Researcher: The target is the YrhB domain-containing protein from Nocardiopsis.

Target sequence: MSQLDRESALAKAEEFLASESKEWKHKDIKIIHDKAFQHEGRLIAPYNTVSYLNTGKMEHGLVGNVPIEVDMETGECEFIDIMKVLDYRDMGYPI

Starting minibinder: SEEERRERRERYIRRFLRYYRELQEAFREYAREYGEEVSDEFRRSFREDMEKMVRAFLEFLERNR

Predicted structure:
């Protein structure tokens, strides 16, 4: 049983993203809440720019970025490995 | 065994190359649709992002020799 609920885990991911993205050239980067999913005690939280999410234009968005993983027991966050992205895609998750 | 490591490494490479090609195709489709609006700056940025992704993958391969 995880110690965080989904909304708390999403909030942790938003905090982590805000901190890690301070020096990135793109601004207004947000977690995509309705694409986040849980797998084996972790919440996997994809993100992109507000502009991309509103327009669908690849030029406005991030390319090749990897989601944030939130440990549901501890709240610890990290960017996932590119191979985990490929694993989740093979499993049919919306990533 | 060395053979098992080689086969696992080959599978990683194959899966990564498939994903890499998918991103390149997505870019080409975008450029085709928005041709005149696609700046040289964006083309360069995309190339740089792809190169960063390749570098990250090569580092993954080294960690998993």
């Amino acid at each position: 049983m995880s110690q965080l609920d989904r909304e708390s885990a999403l909030a942790k991911a938003e905090e982590f993203l805000a901190s890690e993205s301070k020096e990135w050239k793109h601004k207004d980067i947000k977690i995509i809440h309705d694409k986040a999913f849980q797998h084996e005690g972790r919440l996997i939280a994809p993100y992109n720019t507000v502009s991309y999410l509103n327009t669908g234009k690849m030029e406005h968005g991030l390319v090749g970025n990897v989601p944030i993983e939130v440990d549901m027991e501890t709240g610890e966050c990290e960017f996932i490995d590119i191979m985990k992205v490929l694993d989740y895609r093979d499993m049919g998750y919306p990533i | 065994s060395e053979e098992e490591r080689r086969e696992r490494r080959e599978r990683y490479i194959r899966r990564f190359l498939r994903y890499y090609r998918e991103l390149q195709e997505a870019f080409r489709e975008y450029a085709r649709e928005y041709g005149e609006e696609v700046s040289d700056e964006f083309r360069r940025s995309f190339r740089e992002d792809m190169e960063k992704m390749v570098r990250a993958f090569l580092e993954f391969l080294e960690r998993n020799r």

Modeller: All the structures and outcomes here are computed, and none is measured.

Researcher: What happens with A26I and E37K in the binder's first helix?

Modeller: Predicted affinity falls sharply, and the variant has no reliable placement on the target. In the starting design, binder Ala26 grazes target Met58 and binder Glu37 grazes target Glu59. Isoleucine may crowd the first spot, or lysine may be repelled by the target's nearby Lys57, but the pair cannot be separated. The starting design remains the baseline.

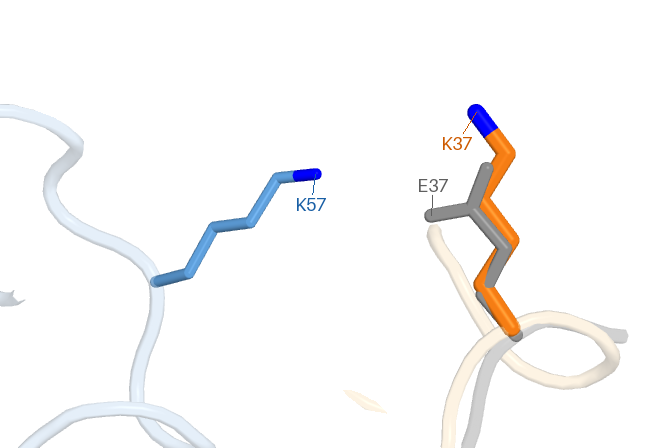
E37K near target Lys57, overlaid on the earlier pose, with the old side chain gray, the new one orange and target residues blue. Here and below, any dashes link polar atoms that lie close in one sampled model; the text goes by what most predictions agree on, which may be fewer bonds.

Researcher: How about Y12D with F42V?

Modeller: This variant comes out ahead in the prediction and becomes the baseline. In the first helix, Asp12 rests against target Met83 as tyrosine does. In the second, Val42 keeps phenylalanine's contact with target Glu59 but leaves Met58. Binder Arg15 and Asp49 gain hydrogen bonds to the backbone of target Leu86 and Val63 respectively, and binder Glu48 forms a salt bridge with target Lys25, while binder Tyr30 and Ser39 lose contacts with Glu59. Shedding bulk may let the helices settle differently, though neither replacement can take the credit alone.

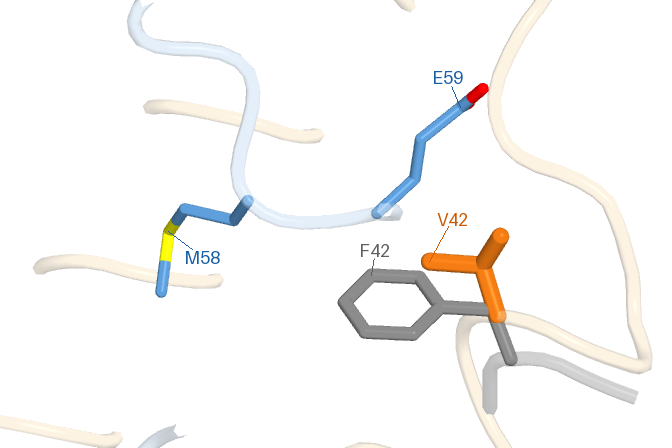
F42V beside target Met58 and Glu59.

Researcher: And F16R together with V42H?

Modeller: Predicted affinity is far lower, with no convincing bound arrangement, so both are dropped. Binder Phe16 lies against target Ile82, a hydrophobic partner poorly suited to a charged arginine. Histidine also puts a ring back where Val42 meets target Glu59. Either could be responsible.

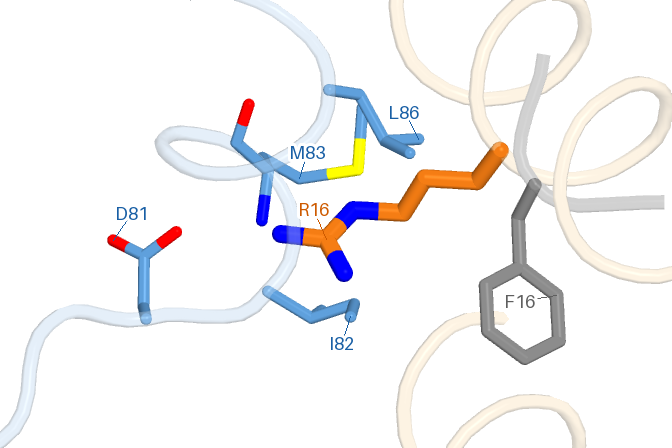
F16R overlaid on the earlier pose, near target Asp81, Ile82, Met83 and Leu86.

Researcher: What does V42G do by itself?

Modeller: Predicted affinity rises, and Gly42 joins the baseline. Valine presses against target Glu59, whereas glycine hardly reaches it. Meanwhile the binder's first helix gains contacts: Leu23 with target Val63, Ala26 with Met58, and Tyr30 with Glu59. Glycine usually costs helix stability, so I infer that clearing this space lets neighboring residues fit well enough to compensate.

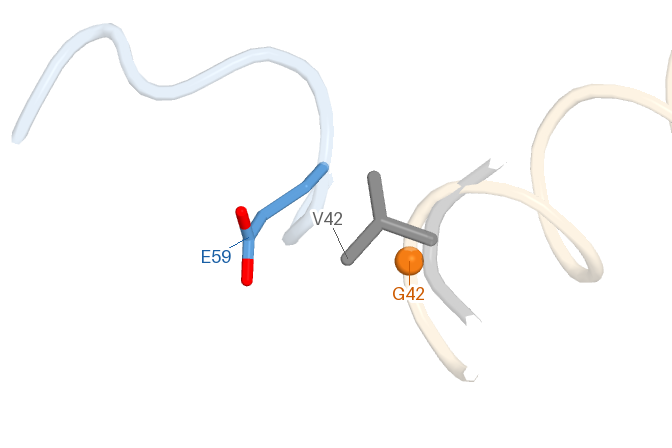
V42G next to target Glu59.

Researcher: What about two alanines in the first helix, E7A and R18A?

Modeller: Predicted affinity is essentially unchanged, and the baseline stays. Neither position makes lasting contact with the target before or after, which probably explains the tolerance. Binder Arg15 picks up a contact with target Met83, to no evident benefit.

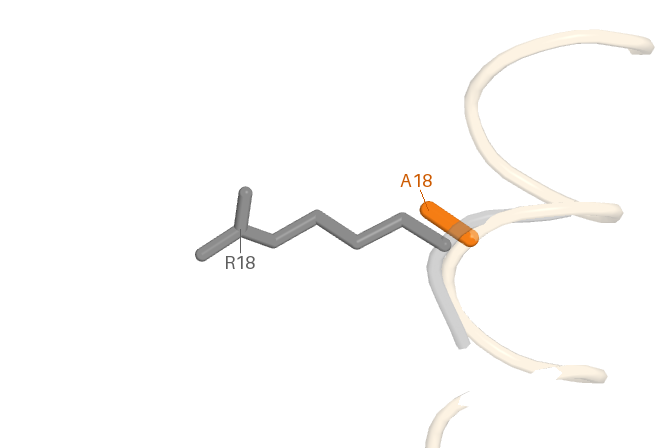
R18A, with no target residue close enough to be drawn.

Researcher: How does S39H fare, in the loop between the binder's helices?

Modeller: It comes out far behind in the prediction and is discarded. In the baseline, Ser39 hydrogen-bonds to target Glu59 through both its backbone and its side chain. With histidine, no dependable pose emerges. This single replacement suggests that the turn needs a compact residue, since a ring cannot easily copy the short reach of serine's hydroxyl.

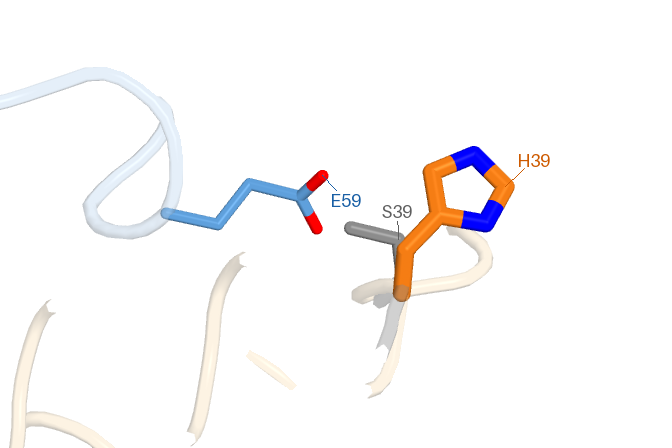
S39H overlaid on the earlier pose, beside target Glu59.

Researcher: And E36D with E37D, at the end of the first helix?

Modeller: The variant is about level with the baseline in the prediction and is not adopted. Position 36 has no persistent target contact either way, and position 37 only brushes target Glu59 with either acid. Binder Val38 loses its contact with Glu59. This edge seems to accept shorter side chains of the same charge.

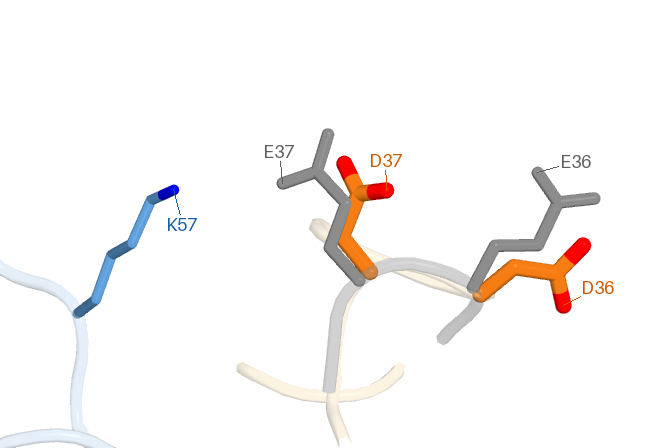
E36D and E37D near target Lys57.

Researcher: What comes of M50L and F60Y in the second helix?

Modeller: Predicted affinity holds steady, so the baseline is unchanged. Leu50, like methionine, only skims target Val63. Tyr60 keeps phenylalanine's contact with target Met83 and also reaches Asp81, while binder Tyr19 loses contact with target Ile82. Both replacements are chemically conservative, and the gain and loss may offset each other.

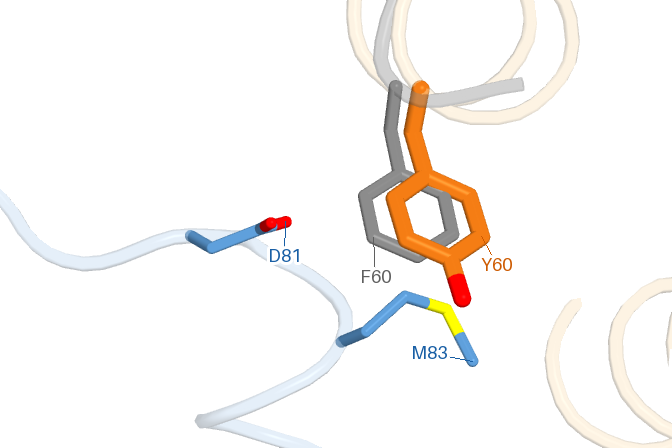
F60Y beside target Asp81 and Met83.

Researcher: What if E37Y is combined with D49E?

Modeller: Predicted affinity falls steeply, the binder's position becomes uncertain, and neither is kept. Binder Asp49 sits against target Val63 and hydrogen-bonds to its backbone. Glutamate keeps the charge but adds a carbon, which could misplace that bond. Tyrosine at 37 also adds bulk and removes a charge near target Glu59, so the cause is ambiguous.

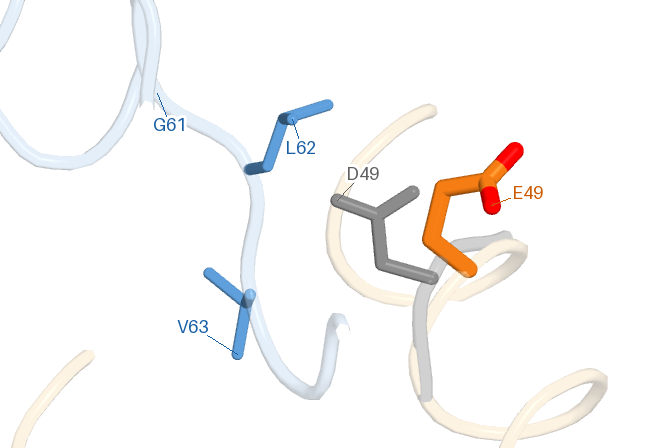
D49E overlaid on the earlier pose, near target Gly61, Leu62 and Val63.

Researcher: How about D12W and G42F?

Modeller: Predicted affinity is much lower, and the baseline stands. Trp12 still contacts target Met83. Phe42 lies against target Met58 and Glu59, where glycine makes little contact, and binder Ser45 gains a hydrogen bond to target Lys25. However, binder Asp49 loses its bond to the target's Val63 backbone, binder Met53 leaves target Gly64, and binder Val38 leaves Glu59. The ring at 42 may prop the surfaces apart, which fits the result of V42G, although tryptophan could contribute.

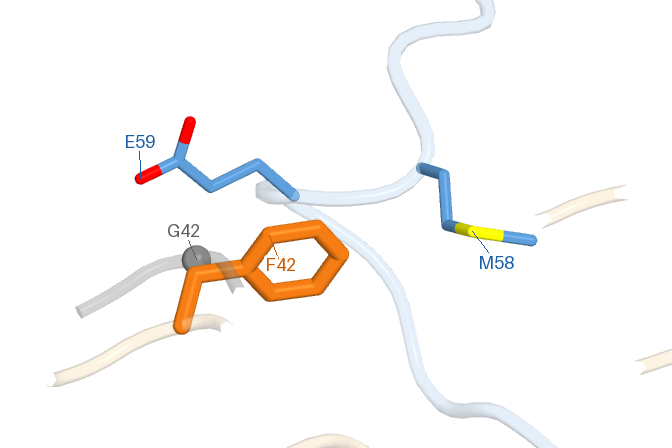
G42F beside target Met58 and Glu59.

Researcher: What is the result of S39R with F46I?

Modeller: This pair lands well behind in the prediction, without a trustworthy pose, and is set aside. Arginine might seem a natural partner for target Glu59, but like histidine it is much larger than the serine that hydrogen-bonds there. In the second helix, Phe46 rests on target Val63, and the shorter, branched isoleucine may not reach as well. Their separate effects are unknown.

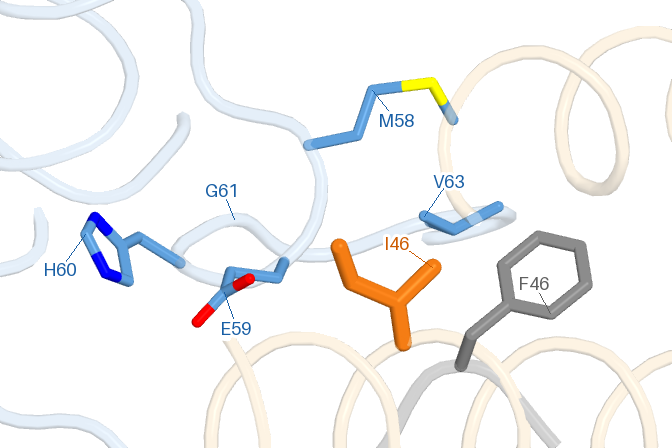
F46I overlaid on the earlier pose, near target Met58, Glu59, His60, Gly61 and Val63.

Researcher: And D49E paired with R63Q?

Modeller: Predicted affinity falls a long way, no clear pose forms, and the baseline is retained. Binder Arg63, near the end of the second helix, only grazes target Asp81, though glutamine would remove any charge attraction. Both variants containing D49E lose their pose, which points toward aspartate's fit against the target's Val63 backbone without proving it.

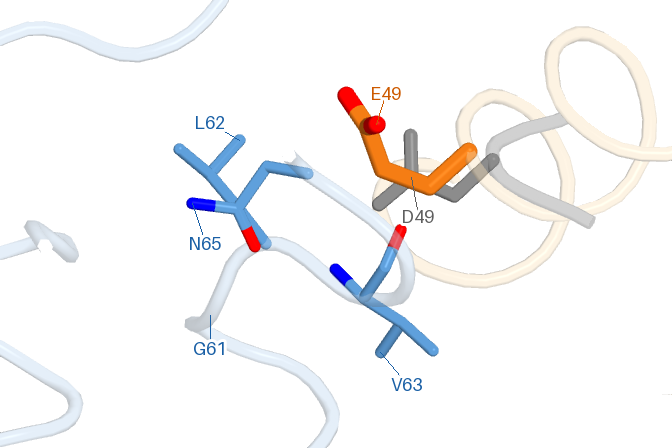
D49E overlaid on the earlier pose, with target Gly61, Leu62, Val63 and Asn65.

Researcher: What do E22D and E48N do?

Modeller: They leave predicted affinity far lower and the placement unresolved, so neither carries forward. Each alters a salt bridge: Glu22 in the binder's first helix pairs with target Arg89, and Glu48 in the second with target Lys25. Aspartate may be too short for its partner, while asparagine is both shorter and uncharged.

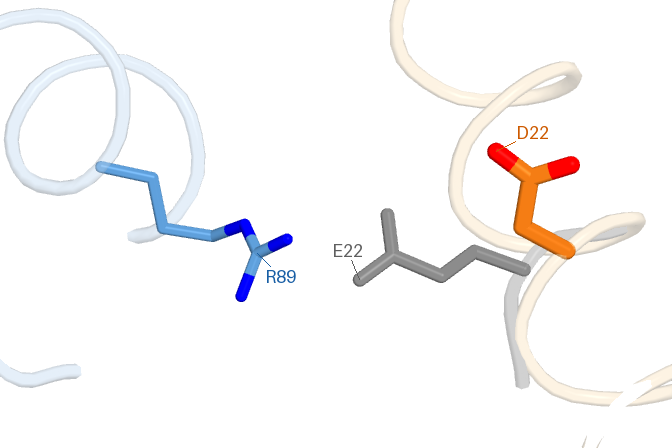
E22D overlaid on the earlier pose, beside target Arg89.

Researcher: How does E7A do alongside F60V?

Modeller: Predicted affinity is higher, and both enter the baseline. Position 7 still makes no lasting target contact. Val60 touches target Asp81 as well as Met83, whereas phenylalanine touches only Met83. Since E7A also appears in a variant with no net change, valine is the likelier contributor, though it is not isolated. Tyrosine at 60 reaches the same residues without a benefit, so the contacts alone do not explain the gain.

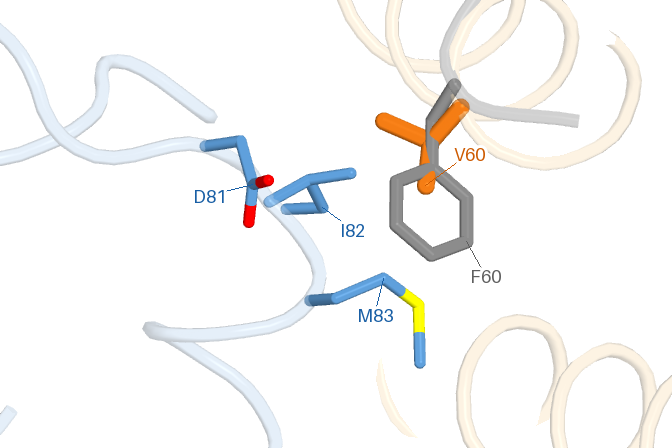
F60V near target Asp81, Ile82 and Met83.

Researcher: What about E22D with F57W?

Modeller: Predicted affinity falls heavily, with no credible pose, and the baseline holds. Phe57 in the binder's second helix nestles against target Ile82 and Met83, where tryptophan may be too large. Yet E22D again shortens the acid facing target Arg89, and could account for the loss by itself.

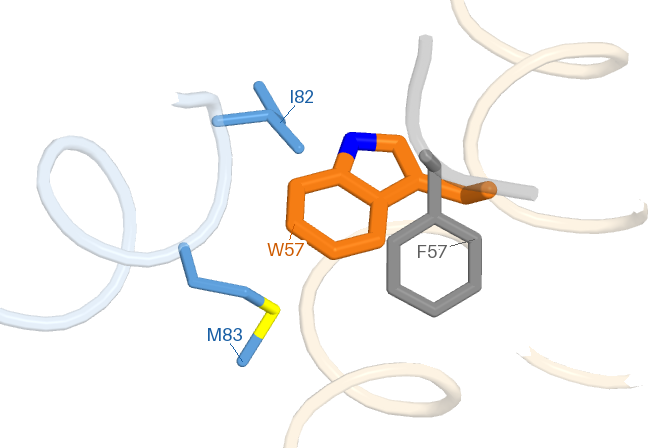
F57W overlaid on the earlier pose, beside target Ile82 and Met83.

Researcher: And F16Y with F57A?

Modeller: The variant comes out far behind in the prediction, lacks a reliable pose, and is not kept. Both binder phenylalanines contact target Ile82, and Phe57 also covers Met83. Tyrosine brings a polar hydroxyl to that hydrophobic patch, while alanine removes a whole ring from it. Either could plausibly disrupt the packing.

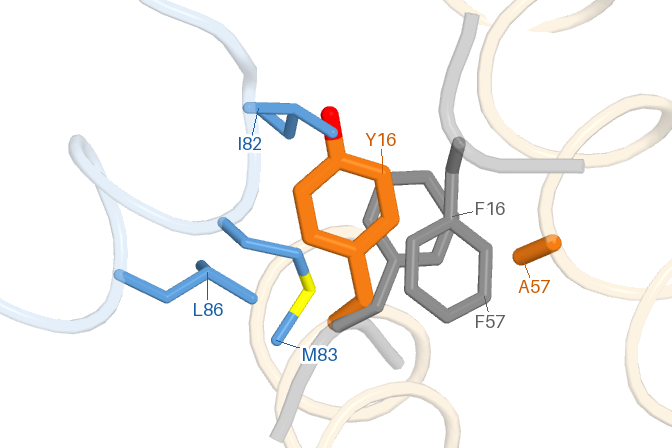
F16Y and F57A overlaid on the earlier pose, near target Ile82, Met83 and Leu86.

Researcher: Which design is best overall?

Modeller: The baseline carrying E7A, Y12D, F42G and F60V. Its predicted affinity is far higher than the starting design's, and its interface is modelled with confidence.

Final sequence: SEEERRARRERDIRRFLRYYRELQEAFREYAREYGEEVSDEGRRSFREDMEKMVRAFLEVLERNR

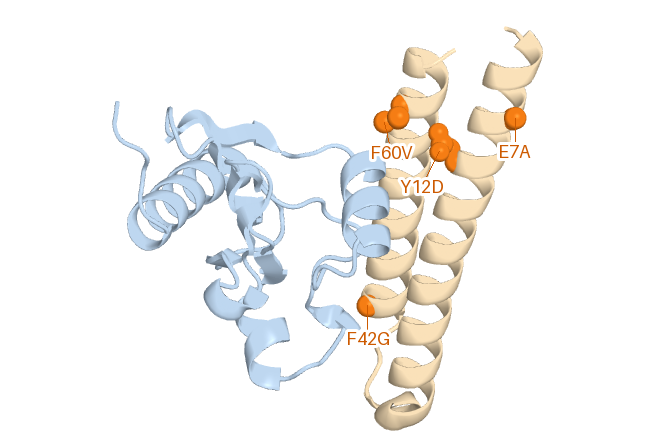
The final complex, with the target pale blue, the binder pale orange and side chains that differ from the start as orange spheres.

Researcher: What does this target want from a binder?

Modeller: The predictions favor hydrophobic cover over two regions. The target's helical Ile82, Met83 and Leu86 are covered mainly by binder Phe16, Tyr19, Met53, Phe57 and Val60. Target Met58 and Val63 meet binder Leu23, Ala26, Phe27, Tyr30 and Phe46.

Around these, they favor complementary charges: binder Arg15 with target Asp87 and Asp90, and binder Glu22, Glu37 and Glu48 with target Arg89, Lys57 and Lys25 respectively. Short polar residues suit the remaining anchors, with binder Asp49 bonding to the target's Val63 backbone and the backbone of binder Ser39 to target Glu59.

The clearest lessons, from single replacements, are to leave space at binder position 42, where glycine does best, and to avoid histidine's bulk at 39. Paired replacements also caution against lengthening Asp49, shortening Glu22, or exchanging Phe16 and Phe57 for other residues. Across these predictions, close fit seems to count for more than side-chain size.